The starting design is a 76-residue minibinder modelled against a DUF458 domain-containing protein. All structures and outcomes here are computed rather than measured, with each effect drawn from a comparison of predicted interfaces.

Target: MGTLLTLITMFFKRMHSSLEVDIVDYIKAYLIEFPEVEIMIGCDSQNYADKTIYATVVALYKKGKGAHLLYKKWKTPREYTRSTRLLTEVWNAIETAELMRQHQLPKPIWIDIDLNPDQRYKSNEVFRQAVGMVEGMGYKVRYKTMDPMITYAADYLIKV

Starting design: MLVRAEFRVDGERRTHDVPVPSEPFLGRALFLFGRRLVDGPPTYLLTARADAARALAEVGVELVSVRILRRYRSDR

Backbone model:
Amino acid sequence: MGTLLTLITMFFKRMHSSLEVDIVDYIKAYLIEFPEVEIMIGCDSQNYADKTIYATVVALYKKGKGAHLLYKKWKTPREYTRSTRLLTEVWNAIETAELMRQHQLPKPIWIDIDLNPDQRYKSNEVFRQAVGMVEGMGYKVRYKTMDPMITYAADYLIKV
Amino acid sequence: MLVRAEFRVDGERRTHDVPVPSEPFLGRALFLFGRRLVDGPPTYLLTARADAARALAEVGVELVSVRILRRYRSDR
């Protein structure tokens, strides 16, 4: 059964730092110091020339005091299918949440997605499927009409 | 793409429609979804990238069938 022992590590950067950290180890240490922290996750993307740039943000939120942000950013060849870009954003957020769950970290209180259900009749099925999937995986979803702040942070990080 | 996946858990079949971004995500998506169908010790994401059907079988989830229902169209 050798195929089940493949190591998966996710490296993120702190806001305003170029140093990468193992997201699991970082959050474990952060929670020792600040056990009251709530976790939020969001992902966003943007096409630029022949590339698509994605950013996933993990926010370590202290109620009334603000958020400590961790992010990872990467590029792929340009994705011409908007539904694929949306689902890629959603799955990257879910993969991050699932890594944390498997390491017994607290469940994120929100997974943010940048999709407006009321203004996208053509994309409404993908929206419902994405929301249903996130909720079916046991996470709460925050979408455009609910102010999905972590996707706005991800959008900013894509542009810099 | 929208994918219809049939799992078997404890002899009972369960069919789920799973929205997957693209073919490279298929194995990871099927493993992450299927792994949630059972309780048990953590199977780290470490197994999600190798062989979804094999990894799921080790935790008692049989991946019976996978069918692409449709692909999402380009916006070009």

The binder sits across a helical face of the target. Its P19, P21, F25, A29 and L32 cover a largely nonpolar patch that includes target L87, T88, W91 and M133. Binder R28, R36 and R70 form salt bridges with target E95, E98 and E125, respectively, and the binder's tail runs alongside target Y80 and R82. This design is the first lead.

## Mutant 1: L2A

Binder L2, in the first strand, rests against target Q129. The L2A mutant is predicted to bind less avidly than the current lead. Alanine only grazes Q129, and binder P19 loses contact with target L87, suggesting that leucine's bulk helps seat this edge.

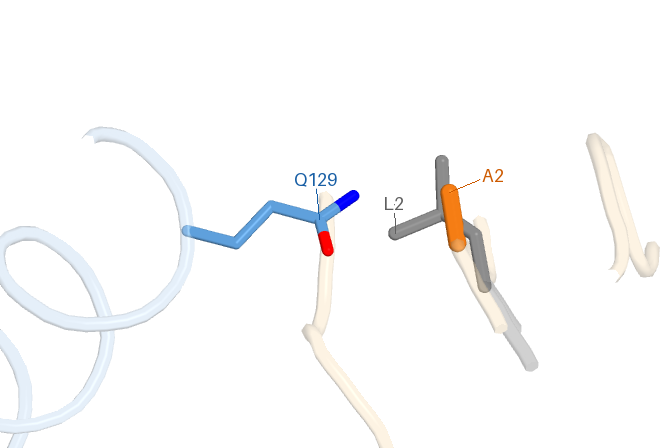
L2A beside target Q129, with the old side chain gray, the new one orange and target residues blue. Here and below, any dashes link polar atoms that lie close in one sampled model; the text goes by what most predictions agree on, which may be fewer bonds.

## Mutant 2: R28L

Binder R28, in the first helix, pairs with target E95. R28L makes predicted binding much weaker, and the complex cannot be placed reliably. Leucine offers neither arginine's charge nor its reach, and either loss could matter beside a glutamate.

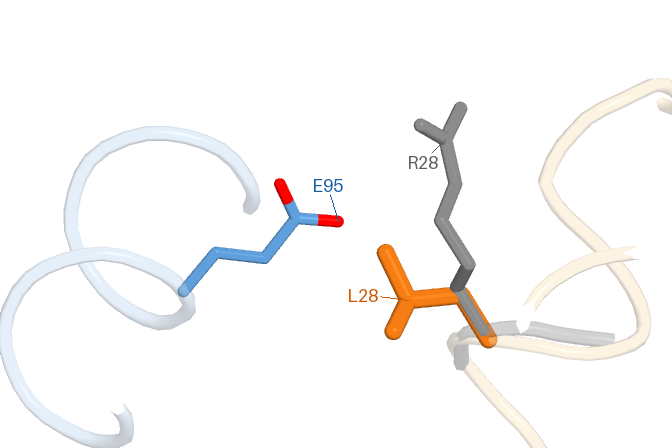
R28L near target E95, overlaid on the lead's pose.

## Mutant 3: P21F and L46M

Binder loop residue P21 nestles against target L87, T88 and W91, and its backbone hydrogen-bonds to T84. Binder L46 brushes target T6 and I8. Modelled with the target, the double variant is seemingly a far weaker binder, with no dependable pose. Phenylalanine may overfill the proline's site, although L46M could contribute.

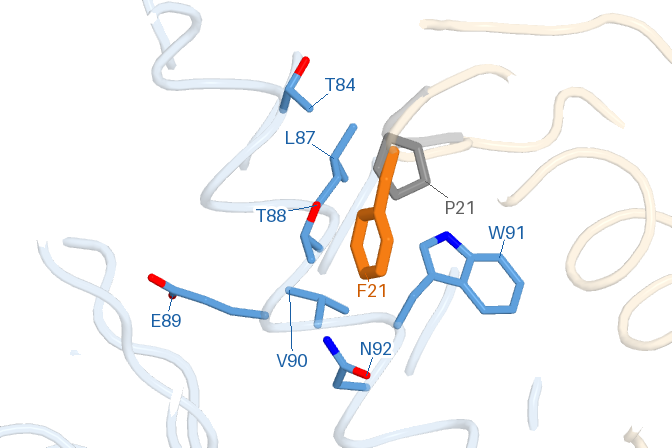
P21F among target T84, L87, T88 and W91, overlaid on the lead's pose.

## Mutant 4: P21E and R76Q

Binder P21, beside target L87 and W91, now changes together with terminal R76, which leans on target Y80. The computed verdict is greatly reduced binding, without a trustworthy pose. Glutamate would bring charge into a nonpolar site. Both P21 replacements also give up proline's compact, rigid ring, a plausible shared cause, though neither is tested alone.

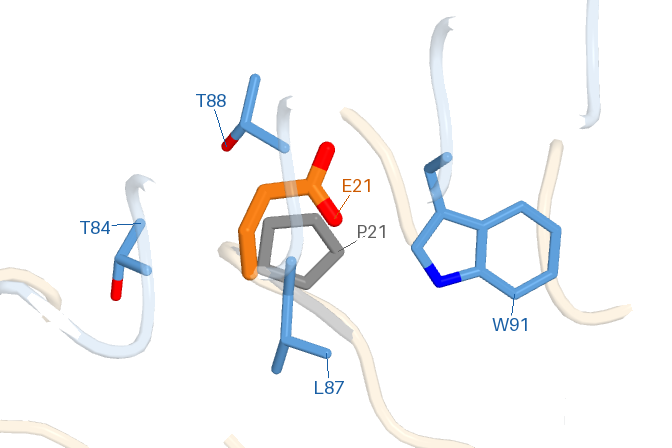
P21E among target T84, L87, T88 and W91, overlaid on the lead's pose.

## Mutant 5: A50G

Binder A50, in a loop, lightly touches target T3. A50G likely leaves predicted complex formation about unaffected, and the lead stays. Glycine makes no lasting contact, binder Y44 moves from target Q102 to L5, and binder L2 slips off target Q129. The methyl group appears to contribute little.

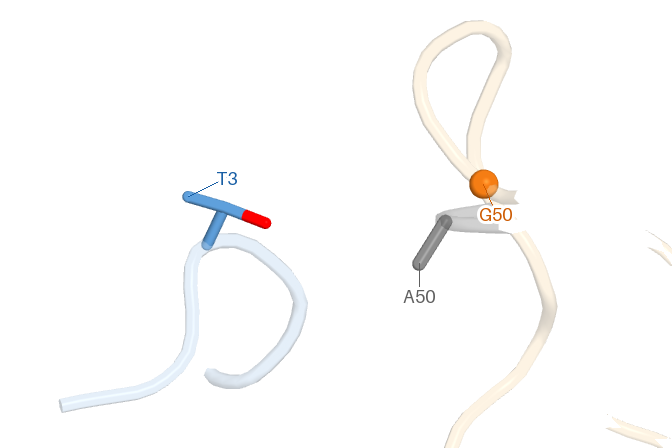
A50G near target T3.

## Mutant 6: T47S and S74V

Binder T47 skims target T3, L4 and T6, while S74 in the tail hydrogen-bonds to the backbone of target Y80. In this variant, the binder's modelled hold is weaker. S47 loses contact, V74 simply rests against Y80, and binder L2 and L45 leave target Q129 and I8. Valine lacks serine's hydroxyl, which may explain part of the decline.

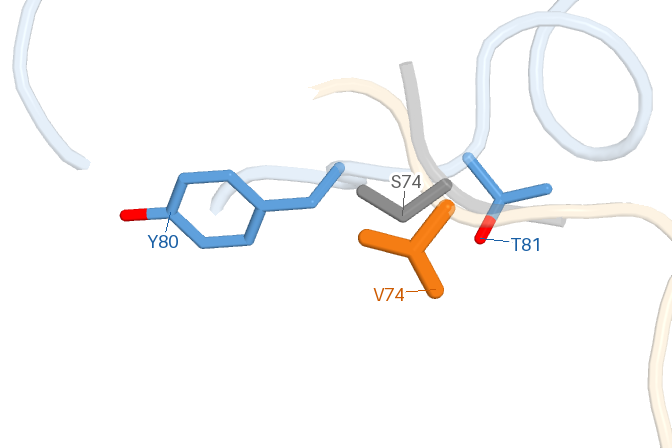
S74V beside target Y80 and T81.

## Mutant 7: R54T and Y72H

Binder R54, in the second helix, grazes target M1 and T3. Binder Y72 lies against target S83 and L87 and hydrogen-bonds to Q129. This mutant is expected to bind far less avidly than the current lead, and its placement is uncertain. The shorter histidine may be unable to combine tyrosine's packing and hydrogen bond, but the substitutions are not separated.

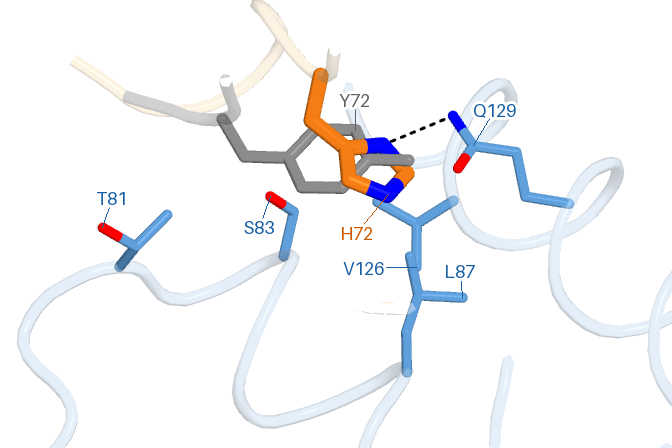
Y72H near target S83, L87, V126 and Q129.

## Mutant 8: V59L

Binder V59, in the second helix, has no consistent target contact. V59L makes predicted binding stronger, and the mutant becomes the current lead. Leucine also stays clear of the target, and binder Y44 loses target Q102, so the contacts do not explain the gain. Leucine's greater helix propensity might help the binder's own fold.

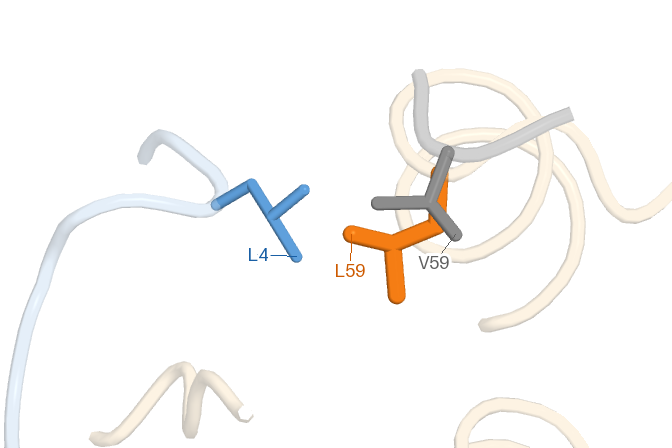
V59L with target L4.

## Mutant 9: R54Q and R76K

In the current lead, binder R54 makes no lasting contact and R76 lies against target Y80. The modelled variant is seemingly a weaker binder. Q54 brushes target T3 and K76 only skims Y80, although binder T43 gains a backbone hydrogen bond to target Q102. Arginine's flat guanidinium group may suit the aromatic ring better than lysine's amine does.

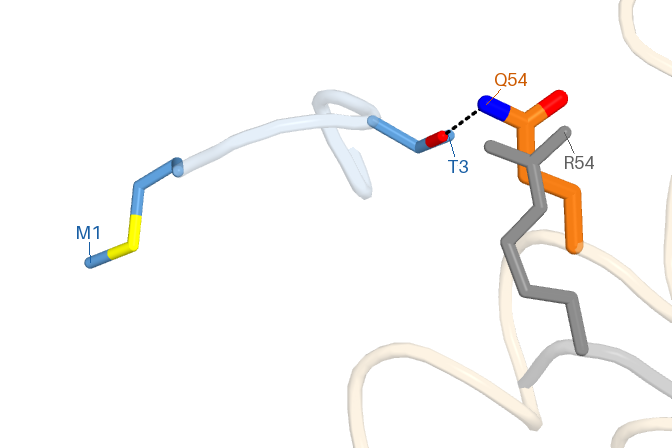
R54Q near target M1 and T3.

## Mutant 10: R28E and R54K

Binder R28 bridges to target E95, whereas R54 stands free of the target. The predicted verdict on this pair is sharply reduced binding, with no reliable pose. R54K conserves charge, but R28E sets one carboxylate against another. Together with R28L, this suggests that position 28 prefers a long, positive side chain.

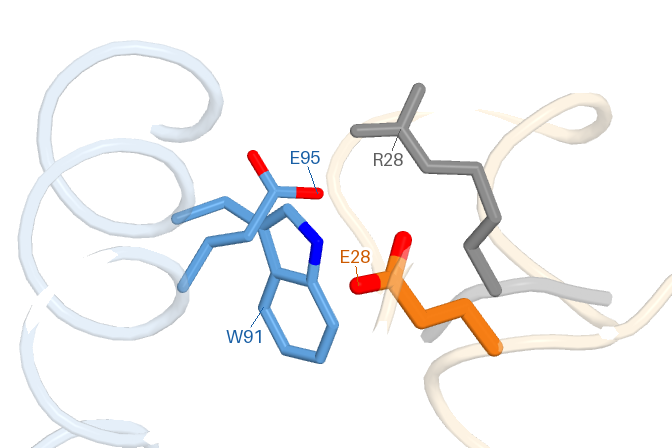
R28E near target W91 and E95.

## Mutant 11: A29K

Binder A29, in the first helix, sits against target W91. A29K is predicted to strongly disfavor complex formation, and no convincing pose emerges. A long, charged side chain probably cannot fit where a methyl group meets the indole ring.

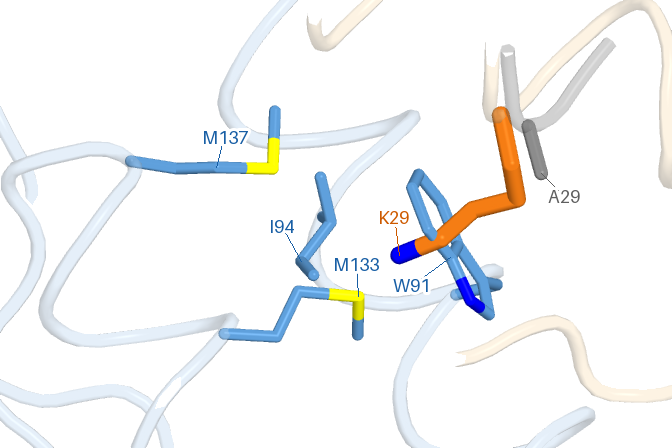
A29K among target W91, I94, M133 and M137, overlaid on the lead's pose.

## Mutant 12: V18I and L45I

Binder V18, in the second strand, grazes target W91 and M133, and loop residue L45 now contacts target T6. In this variant the computed hold is stronger, and both substitutions join the current lead. I18 keeps the same light contacts, while I45 meets target L7. A better nonpolar fit is plausible, but neither substitution can be credited alone.

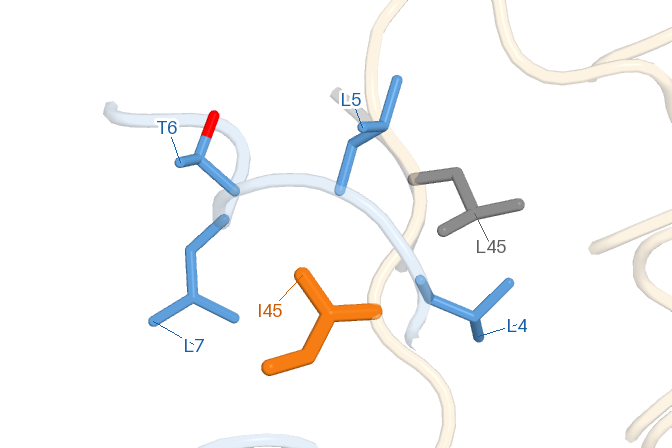
L45I near target L4, L5, T6 and L7, with the old binder overlaid on the new pose.

## Mutant 13: G27A and Y44K

Binder G27, in the first helix, has no regular target contact, and loop residue Y44 rests on target L4. The mutant is expected to bind less avidly than the current lead. Neither new residue engages the target. Binder F33 leaves target M137, while binder I18, R36 and R70 gain packing with target W91, E98 and E125. These mixed changes give no clear explanation.

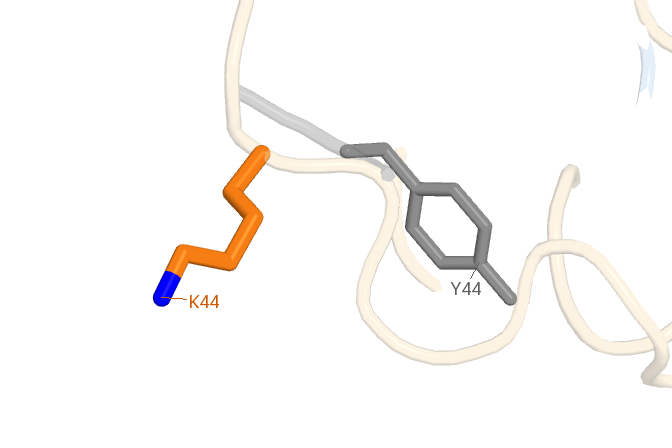
Y44K, with the old binder overlaid on the new pose and no target residue close enough to draw.

## Mutant 14: H16Q

Binder H16, in the second strand, makes no sustained target contact. H16Q makes predicted binding much weaker. Glutamine is equally detached, yet binder P19 loses its backbone hydrogen bond to target W91, binder R35 loses its salt bridge with target E98, and binder L32 shifts from target E95 to M137. Histidine may support the interface indirectly through the binder's fold.

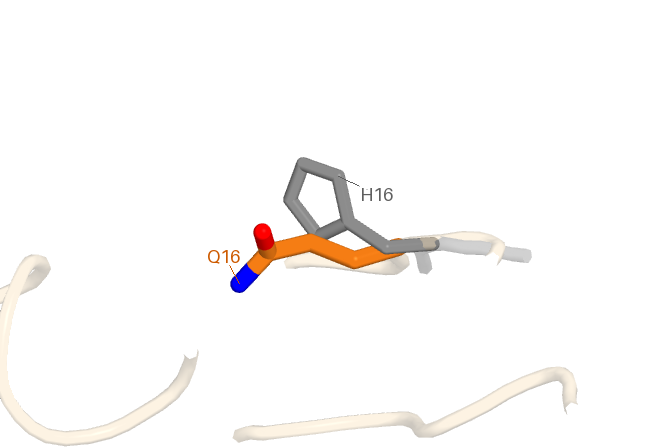
H16Q, with no target residue close enough to draw.

## Mutant 15: A29I and I45Y

Binder A29 contacts target W91, and binder I45 contacts target L7. In the model, this variant is seemingly a weaker binder. I29 still meets W91, and Y45 moves to target I8. Binder F25 shifts from target W91 to T88, and binder P42 and R76 lose target R101 and Y80, despite some gains elsewhere. Crowding at position 29 would agree with A29K, though I45Y may share responsibility.

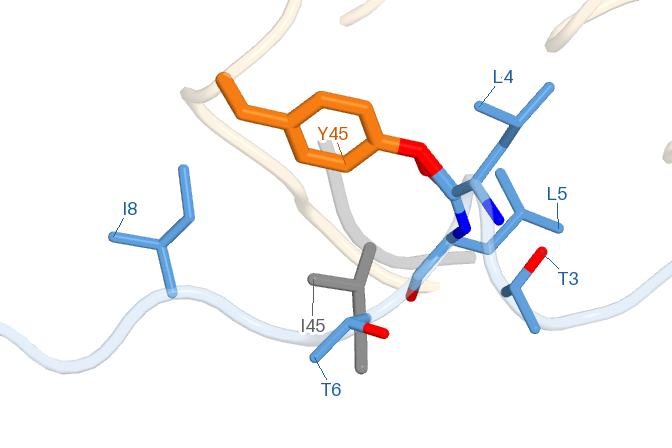
I45Y near target T3, L4, L5, T6 and I8.

## Mutant 16: Y44K and R73M

Binder Y44 lies against target L4, and R73 in the tail brushes target T81. The computed verdict is improved binding, and both substitutions enter the current lead. K44 makes no lasting contact and M73 still only brushes T81, but binder F31, L32 and R49 gain target L4, L7 and L5. The target's N-terminal segment may settle more favorably. Y44K fared worse alongside G27A, so the accompanying substitution matters, and its own effect remains unknown.

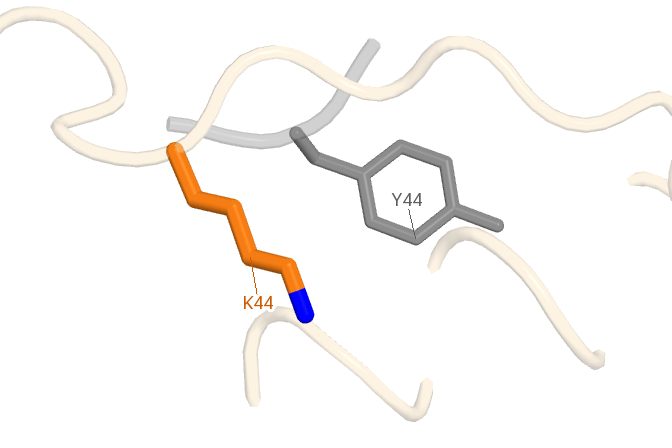
Y44K, with the old binder overlaid on the new pose and no target residue near enough to show.

## Mutant 17: F25V and D51E

Binder F25, in the first helix, now lies against target W91, and loop residue D51 skims target G2 and L4. Together, F25V and D51E are predicted to strongly disfavor complex formation. Neither replacement keeps contact. Binder L32 and R49 lose target L7 and L5, and binder A50 loses a backbone hydrogen bond to target L4. Valine is probably too short to reach W91, while D51E might disturb the neighboring loop.

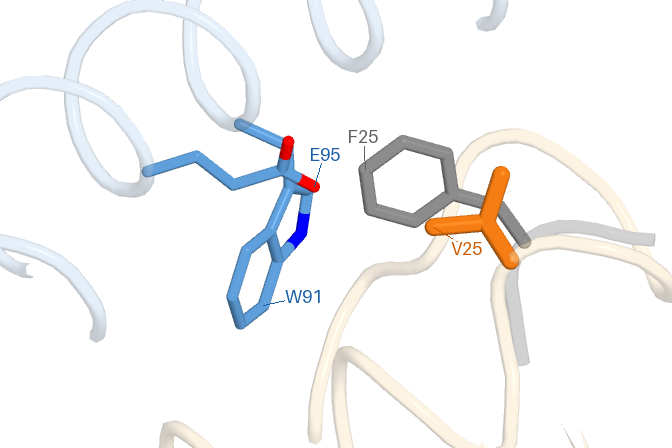
F25V near target W91 and E95.

## The design and its target

The best design is mutant 16, carrying V18I, Y44K, L45I, V59L and R73M. It is predicted to bind far better than the starting design, with a confidently modelled interface.

Final design: MLVRAEFRVDGERRTHDIPVPSEPFLGRALFLFGRRLVDGPPTKILTARADAARALAELGVELVSVRILRRYMSDR

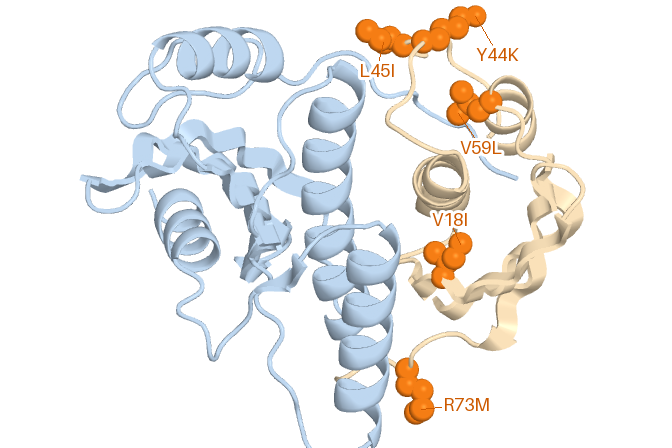
The final complex, with the target pale blue, the binder pale orange and the substituted side chains as orange spheres.

The predictions favor a close nonpolar fit around target W91, L87, M133 and M137. The binder supplies prolines at 19 and 21, a small residue at 29, aromatic rings at 25 and 33, and aliphatic side chains at 18 and 32. Leucine at binder position 2 and tyrosine at 72 meet target Q129.

Around this patch, binder R35 and R36 pair with target E98, R70 with target E125, and D75 with target R82, while R76 lies on target Y80. Arginine is also favored at binder position 28, although it finally rests on target L4, so its earlier salt bridge may not be its whole role. Binder F31, L32, L46, R49 and A50 hold target residues L4 to L7.

The predictions argue against lysine at binder position 29, leucine at 28 and alanine at 2. Less directly, they discourage any added bulk at 29, negative charge at 28, replacing P21, and shortening F25 or Y72. Positions without target contact also deserve care: the models favor histidine at 16 and leucine at 59.